Side-chain replacements in a nanobody against an AbiEi antitoxin domain protein

The starting design was a nanobody (VHH) that laid its CDR3 along a strand of the target, an AbiEi antitoxin C-terminal domain-containing protein from Geodermatophilaceae. The structures and binding effects described here may be plausible, but all were predicted, not measured.

Target sequence: MTRSADRPTILIETNGHTLATAEVRPTDVAGVVHTDLHVESGHLPAGTGARLVDAVLAHPDVDHADRILATMPLGDVEMLERVRERCGEVEAHAAGATKLVEARVKHQVPTPR

Starting nanobody: QVQLVESGGGLVQAGGSLRLSCAASGFSVSPHRQAWYRQAPGKQRELVAAIDPGGTLTYADFVKGRFTISRGNAKNTVYLQMNSLSVEDTAVYYCATHVPLSPDVYLVYWGQGTQVTVSS

Backbone model:
Amino acid sequence: MTRSADRPTILIETNGHTLATAEVRPTDVAGVVHTDLHVESGHLPAGTGARLVDAVLAHPDVDHADRILATMPLGDVEMLERVRERCGEVEAHAAGATKLVEARVKHQVPTPR
Amino acid sequence: QVQLVESGGGLVQAGGSLRLSCAASGFSVSPHRQAWYRQAPGKQRELVAAIDPGGTLTYADFVKGRFTISRGNAKNTVYLQMNSLSVEDTAVYYCATHVPLSPDVYLVYWGQGTQVTVSS
Repeated sequence: MTRSADRPTILIETNGHTLATAEVRPTDVAGVVHTDLHVESGHLPAGTGARLVDAVLAHPDVDHADRILATMPLGDVEMLERVRERCGEVEAHAAGATKLVEARVKHQVPTPR
Repeated sequence: QVQLVESGGGLVQAGGSLRLSCAASGFSVSPHRQAWYRQAPGKQRELVAAIDPGGTLTYADFVKGRFTISRGNAKNTVYLQMNSLSVEDTAVYYCATHVPLSPDVYLVYWGQGTQVTVSS
């Protein structure tokens, strides 16, 4: 089992204050990862949600995944819009106080190994 | 592999002191921002203290001069000296290393945490 020290999280932090975070977790399905996106303050600069999505897509475990299963705040339009811009086959639905978003990760052409 | 191992937590009476240690392996602590975070049950993880590569220190407002972050010279270890502890300091304390992706955006590698419990 991968330990938390081997699986980094994503942090957006300004002047010692956390603005947003995300975690990426494995699933039982090869090529599919969970990601949990959080926005910590109601006074966040515009664009913080999109920056969080971009960081998730740059995460080492997402870079090699086929699909993400993301949770994000129900009312956050910016994160969902960014997923739609960066990913394919995007489906979203409410799940309690959060929104579940399923999306296909778009990858650049693989480099030779 | 990046590995961070915290130690030094435990049960302490209010007003007491603890010294937390975070031993790093698989990388050197000096070129990265090192930080301590804490998380109490039902609360979000919050920054306690940080030390930047150039030595600049950051402390959360609630620390109020009671805690000191430092780095050990050749020991590749980060410390948190915690004095004048109160019940409100009870939490799991995590060591963290920040690897920048872009301005203000980091990949953060975490230790497994060490429990600090302050009783009255």

Numbering is sequential along each chain and follows no antibody scheme. Nanobody residues Asp104, Tyr106 and Val108 paired backbone to backbone with target Glu13, Leu11 and Thr9, respectively. The nanobody's Val105 rested on target Ile12, and its Leu107 and Tyr109 met target Pro8. Outside CDR3, its Arg33 formed a salt bridge with target Glu13, and its framework reached target Thr9 and Arg3. Each step made one replacement in the incumbent, the best nanobody so far.

Pro103 to Val, in CDR3, ranked better and became the incumbent. The backbone hydrogen bond to target Arg51 remained, and nanobody Leu107 gained contact with target His59. Removing proline's ring may have let the loop settle more comfortably.

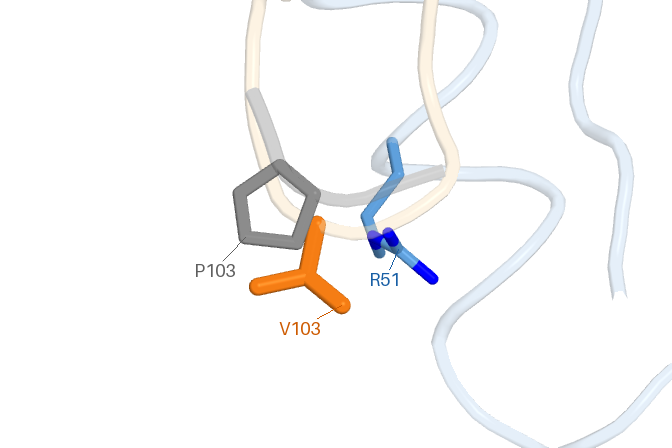
Pro103 to Val is shown by target Arg51, with the old side chain gray, the new one orange and target residues blue. Only one of the repeated predictions is pictured each time, with dashes for its possible hydrogen bonds; the description keeps to bonds found in a majority of the models.

Tyr109 to Leu ranked worse and was dropped. Leucine still touched target Pro8, but nanobody Leu107 left target His59 and Pro60, and framework Tyr37 lost a hydrogen bond to target Glu13. A broad ring may help seat this end of CDR3.

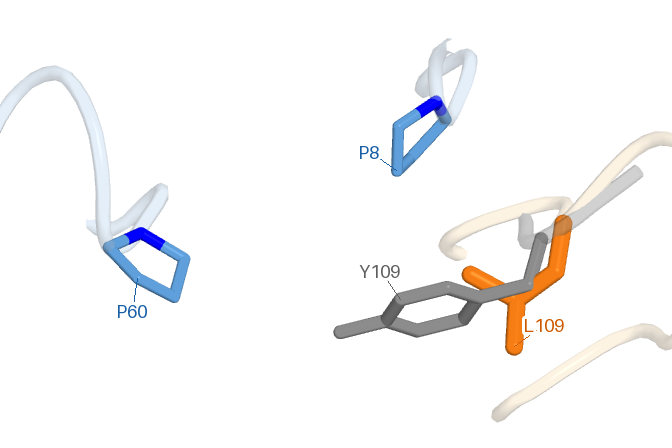
Tyr109 to Leu is shown with target Pro8 and Pro60.

With Val105 to Glu, the design ranked far worse. Valine had lain against target Ile12 and Arg51, whereas the variant could not be placed reliably on the target. The cost of burying a charge beside isoleucine is a plausible cause.

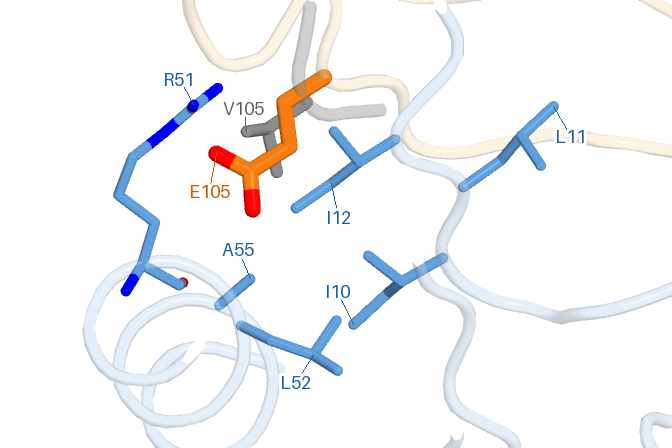
Val105 to Glu appears among target Ile10, Leu11, Ile12, Arg51, Leu52 and Ala55.

Tyr106 to Met ranked far below the incumbent. Backbone pairing with target Leu11 survived, but hydrogen bonds from nanobody Tyr37 to target Glu13 and from nanobody Asp104 to target Thr14 disappeared. The tyrosine ring may have braced those neighbors in a way flexible methionine could not.

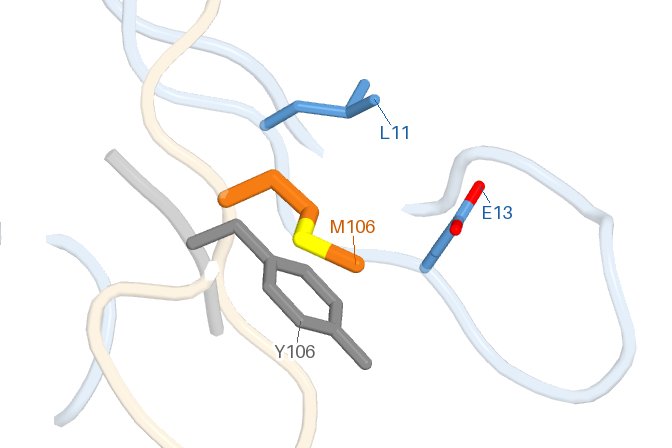
Tyr106 to Met is drawn beside target Leu11 and Glu13.

The next step, Leu107 to His, ranked worse. Leucine had touched target Pro8, His59 and Pro60, while histidine traded both prolines for target Thr9. The framework found new hydrogen bonds to target Asp6, but nanobody Tyr109 left target Pro8 and nanobody Trp110 lost its bond to target Thr9. A polar ring probably suited this proline-lined patch less well.

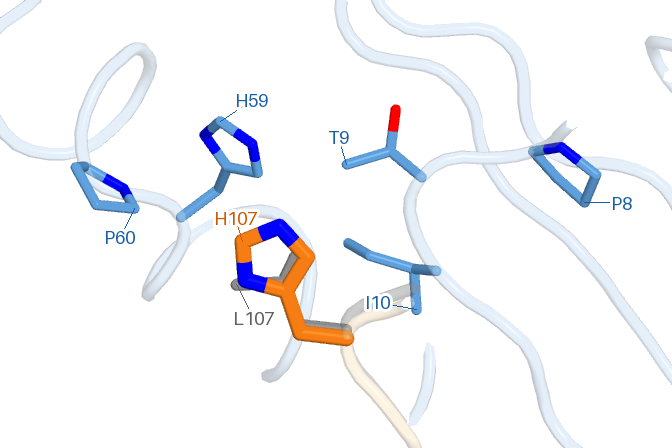
Leu107 to His is shown with target Pro8, Thr9, Ile10, His59 and Pro60.

Tyr109 to Trp ranked better and was carried forward alongside Val103. Tryptophan kept the contact with target Pro8, and nanobody Gln1 now reached target Asp6. Aromatic faces stack well on proline, and the larger indole may have covered it more fully.

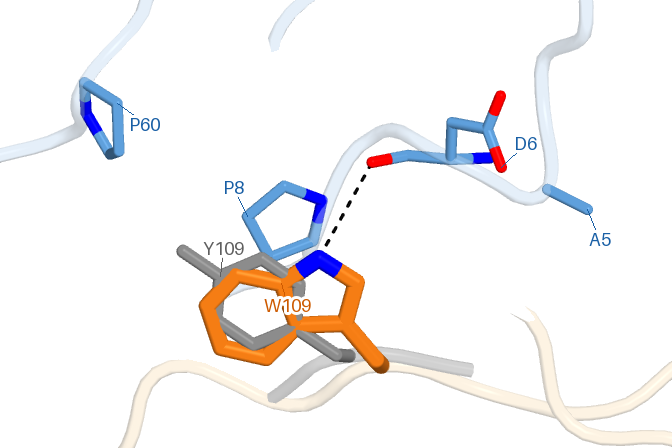
Tyr109 to Trp appears with target Ala5, Asp6, Pro8 and Pro60.

Val105 to Leu gave a worse rank, so valine stayed. Leucine held on to target Ile12 but exchanged target Arg51 for Ala55, which nanobody Leu101 stopped touching. Nanobody Leu107 also left target His59. The longer side chain seems to have crowded the loop, despite being suitably hydrophobic.

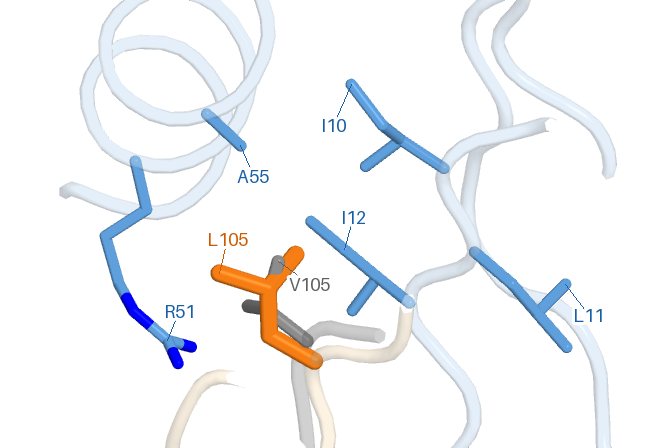
Val105 to Leu is drawn among target Ile10, Leu11, Ile12, Arg51 and Ala55.

Trp109 to Arg ranked far worse. Arginine still reached target Pro8, but nanobody Gln1 lost its packing against target Asp6, as did nanobody Tyr37 against target Glu13. Every residue tried here touched that proline, which suggests that an aromatic face mattered more than contact alone.

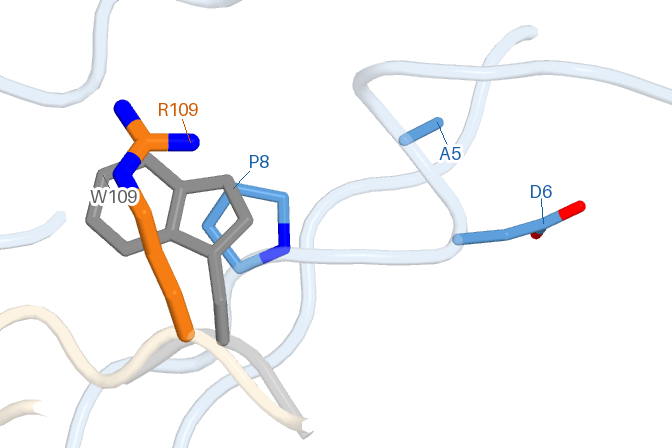
Trp109 to Arg is shown near target Ala5, Asp6 and Pro8.

Ser102 to Ala left the rank about the same and was not kept. This CDR3 serine had only grazed target Arg51, and alanine made no lasting contact, so the hydroxyl apparently contributed little. A new hydrogen bond from framework Gln44 to the backbone of target Glu40 brought no evident benefit.

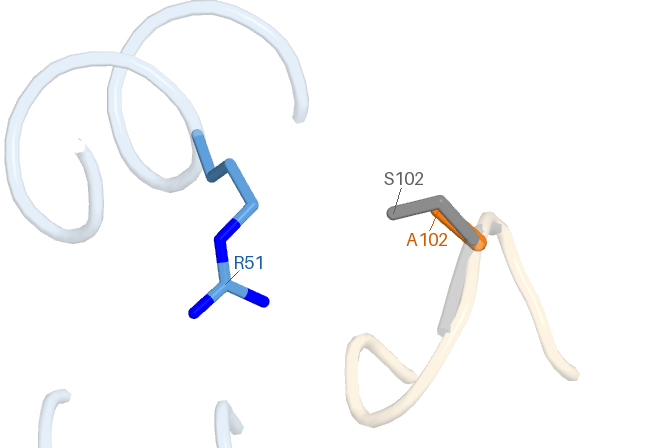
Ser102 to Ala appears beside target Arg51.

Changing Leu101 to Trp, also in CDR3, made the design rank far worse. Leucine had touched Ala55 on a target helix, and tryptophan spread over target Asp54, Ala55 and Ala58. Other loop residues gained contacts too, but nanobody Tyr37 lost its hold on target Glu13, and nanobody Gln1 left target Asp6. The bulky ring may have shifted the nanobody's seating.

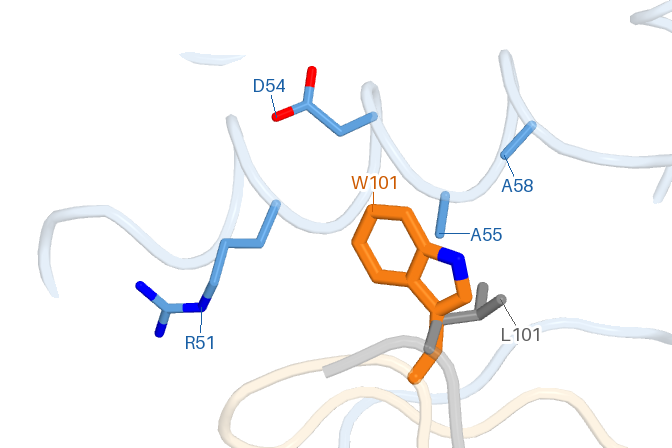
Leu101 to Trp is drawn with target Arg51, Asp54, Ala55 and Ala58.

Val103 to Asp ranked about level with the incumbent, which stayed in place. Both residues bonded to target Arg51 through the backbone, and aspartate added no salt bridge. That such different side chains fared alike suggests the earlier gain came from losing proline.

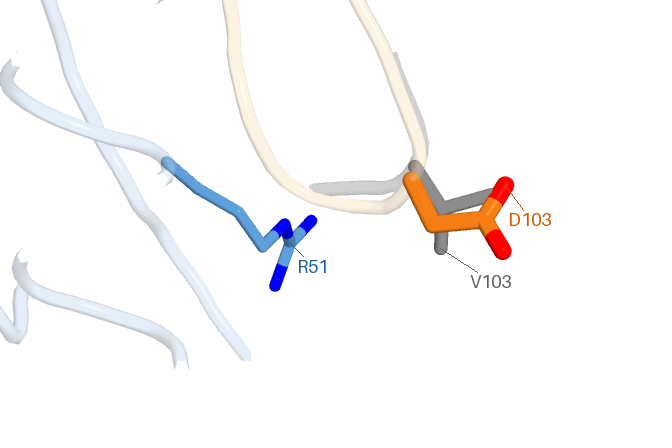
Val103 to Asp is shown next to target Arg51.

His98 to Leu, near the base of CDR3, ranked better and joined the incumbent. Histidine had brushed target Leu11 and Glu13, and leucine only brushed Leu11. These faint contacts do not explain the gain, though a nonpolar residue might support the loop better.

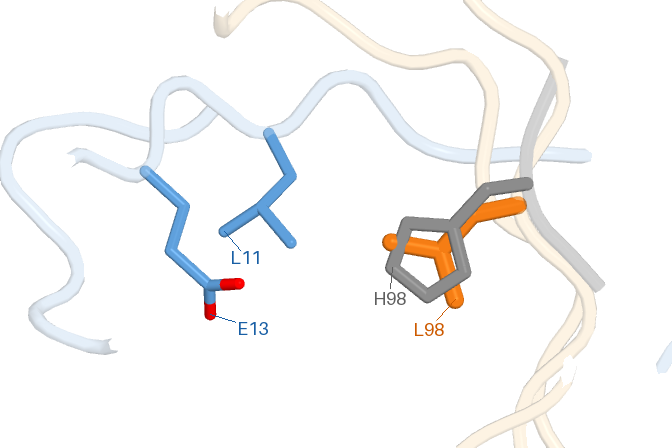
His98 to Leu appears with target Leu11 and Glu13.

After Asp104 to Phe, the rank was essentially unchanged, and aspartate was retained. Phenylalanine preserved the backbone pairing with target Glu13 and still lay against target Thr14, though without the hydrogen bond to it. Either that bond was worth little or the ring compensated for it.

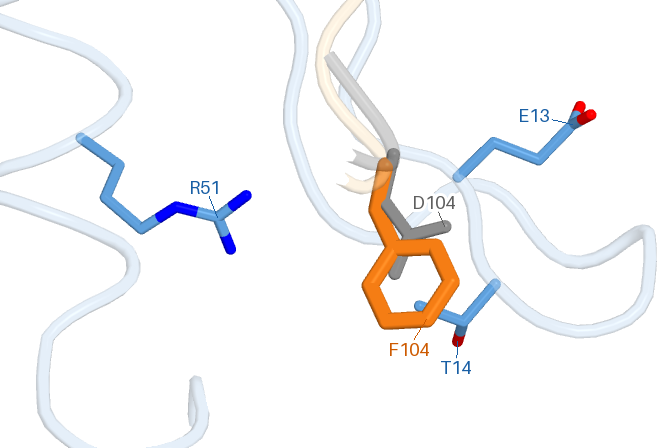
Asp104 to Phe is drawn near target Glu13, Thr14 and Arg51.

Tyr106 to Thr ranked far worse. The backbone bond to target Leu11 again held, but nanobody Asp104 lost its bond to target Thr14 and its packing against target Glu13, while nanobody Leu107 left target Pro60. Threonine generally suits strands, so this result, like methionine's, points to a supporting role for the tyrosine side chain.

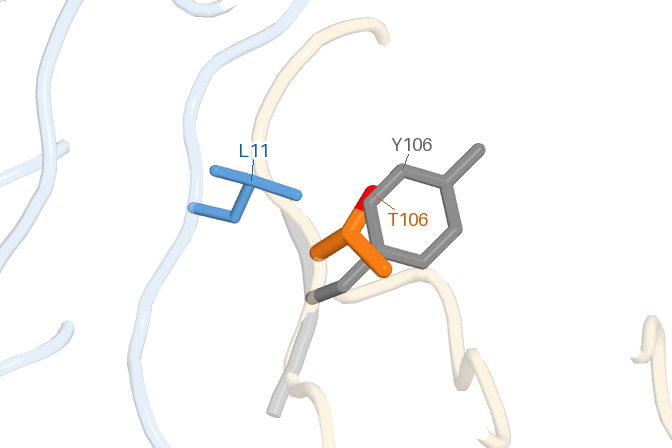
Tyr106 to Thr is shown beside target Leu11.

Leu101 to Trp, now tried with Leu98 in place, ranked worse. The contact again widened from target Ala55 to include Asp54 and Ala58, but this time nanobody Leu107 came away from target Pro8 and Pro60. In both backgrounds, covering more of the helix seemed to cost contacts elsewhere.

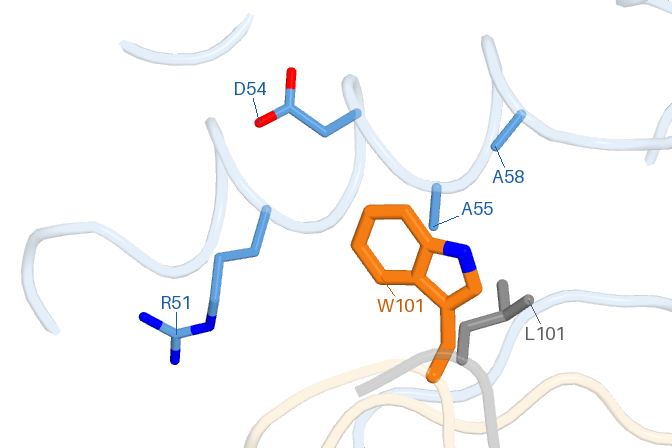
Leu101 to Trp appears alongside target Arg51, Asp54, Ala55 and Ala58.

Val108 to Met ranked worse and was set aside. Methionine kept the backbone bond to target Thr9 and the contact with target Leu11, and also leaned on Thr9. The contacts offer no clear explanation, but valine's branched shape may favor the strand conformation.

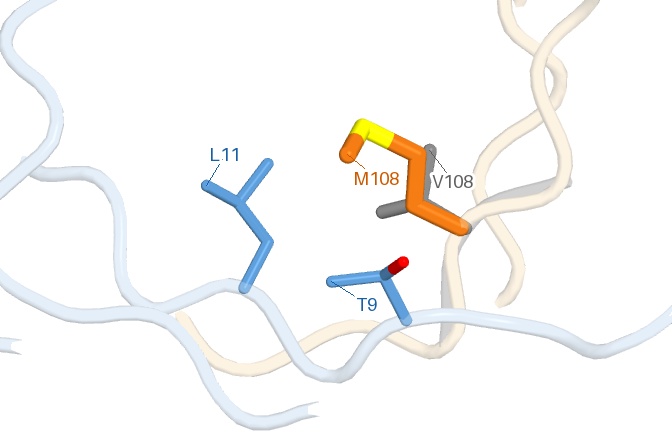
Val108 to Met is drawn with target Thr9 and Leu11.

The best design overall combined His98 to Leu, Pro103 to Val and Tyr109 to Trp. It ranked far better than the start, and its interface was predicted with confidence.

Final nanobody: QVQLVESGGGLVQAGGSLRLSCAASGFSVSPHRQAWYRQAPGKQRELVAAIDPGGTLTYADFVKGRFTISRGNAKNTVYLQMNSLSVEDTAVYYCATLVPLSVDVYLVWWGQGTQVTVSS

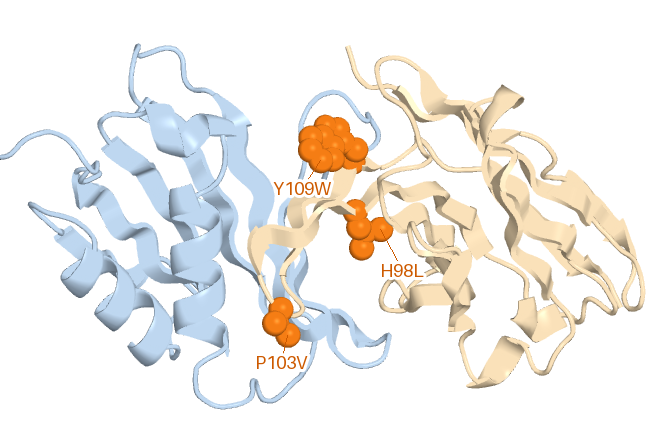
The whole final complex is shown with the target pale blue, the nanobody pale orange and the side chains that differ from the start as orange spheres.

For this target, the predictions favored a CDR3 that paired with the target strand from Thr9 to Glu13 through the backbone of nanobody positions 104, 106 and 108. Along that stretch of the nanobody, they preferred compact valines at 105 and 108, tyrosine at 106, leucine at 107 against target Pro8, His59 and Pro60, and an aromatic at 109, with tryptophan the best tried. Leucine was preferred at nanobody positions 98 and 101, and valine or aspartate served at 103, while 102 and 104 tolerated the replacements tried. The things to avoid in the nanobody were proline at 103, extra bulk at 101, longer side chains at 105 or 108, charge at 105 or 109, histidine at 107, and loss of the ring at 106 or 109. Added contacts alone were no guarantee of better predicted binding.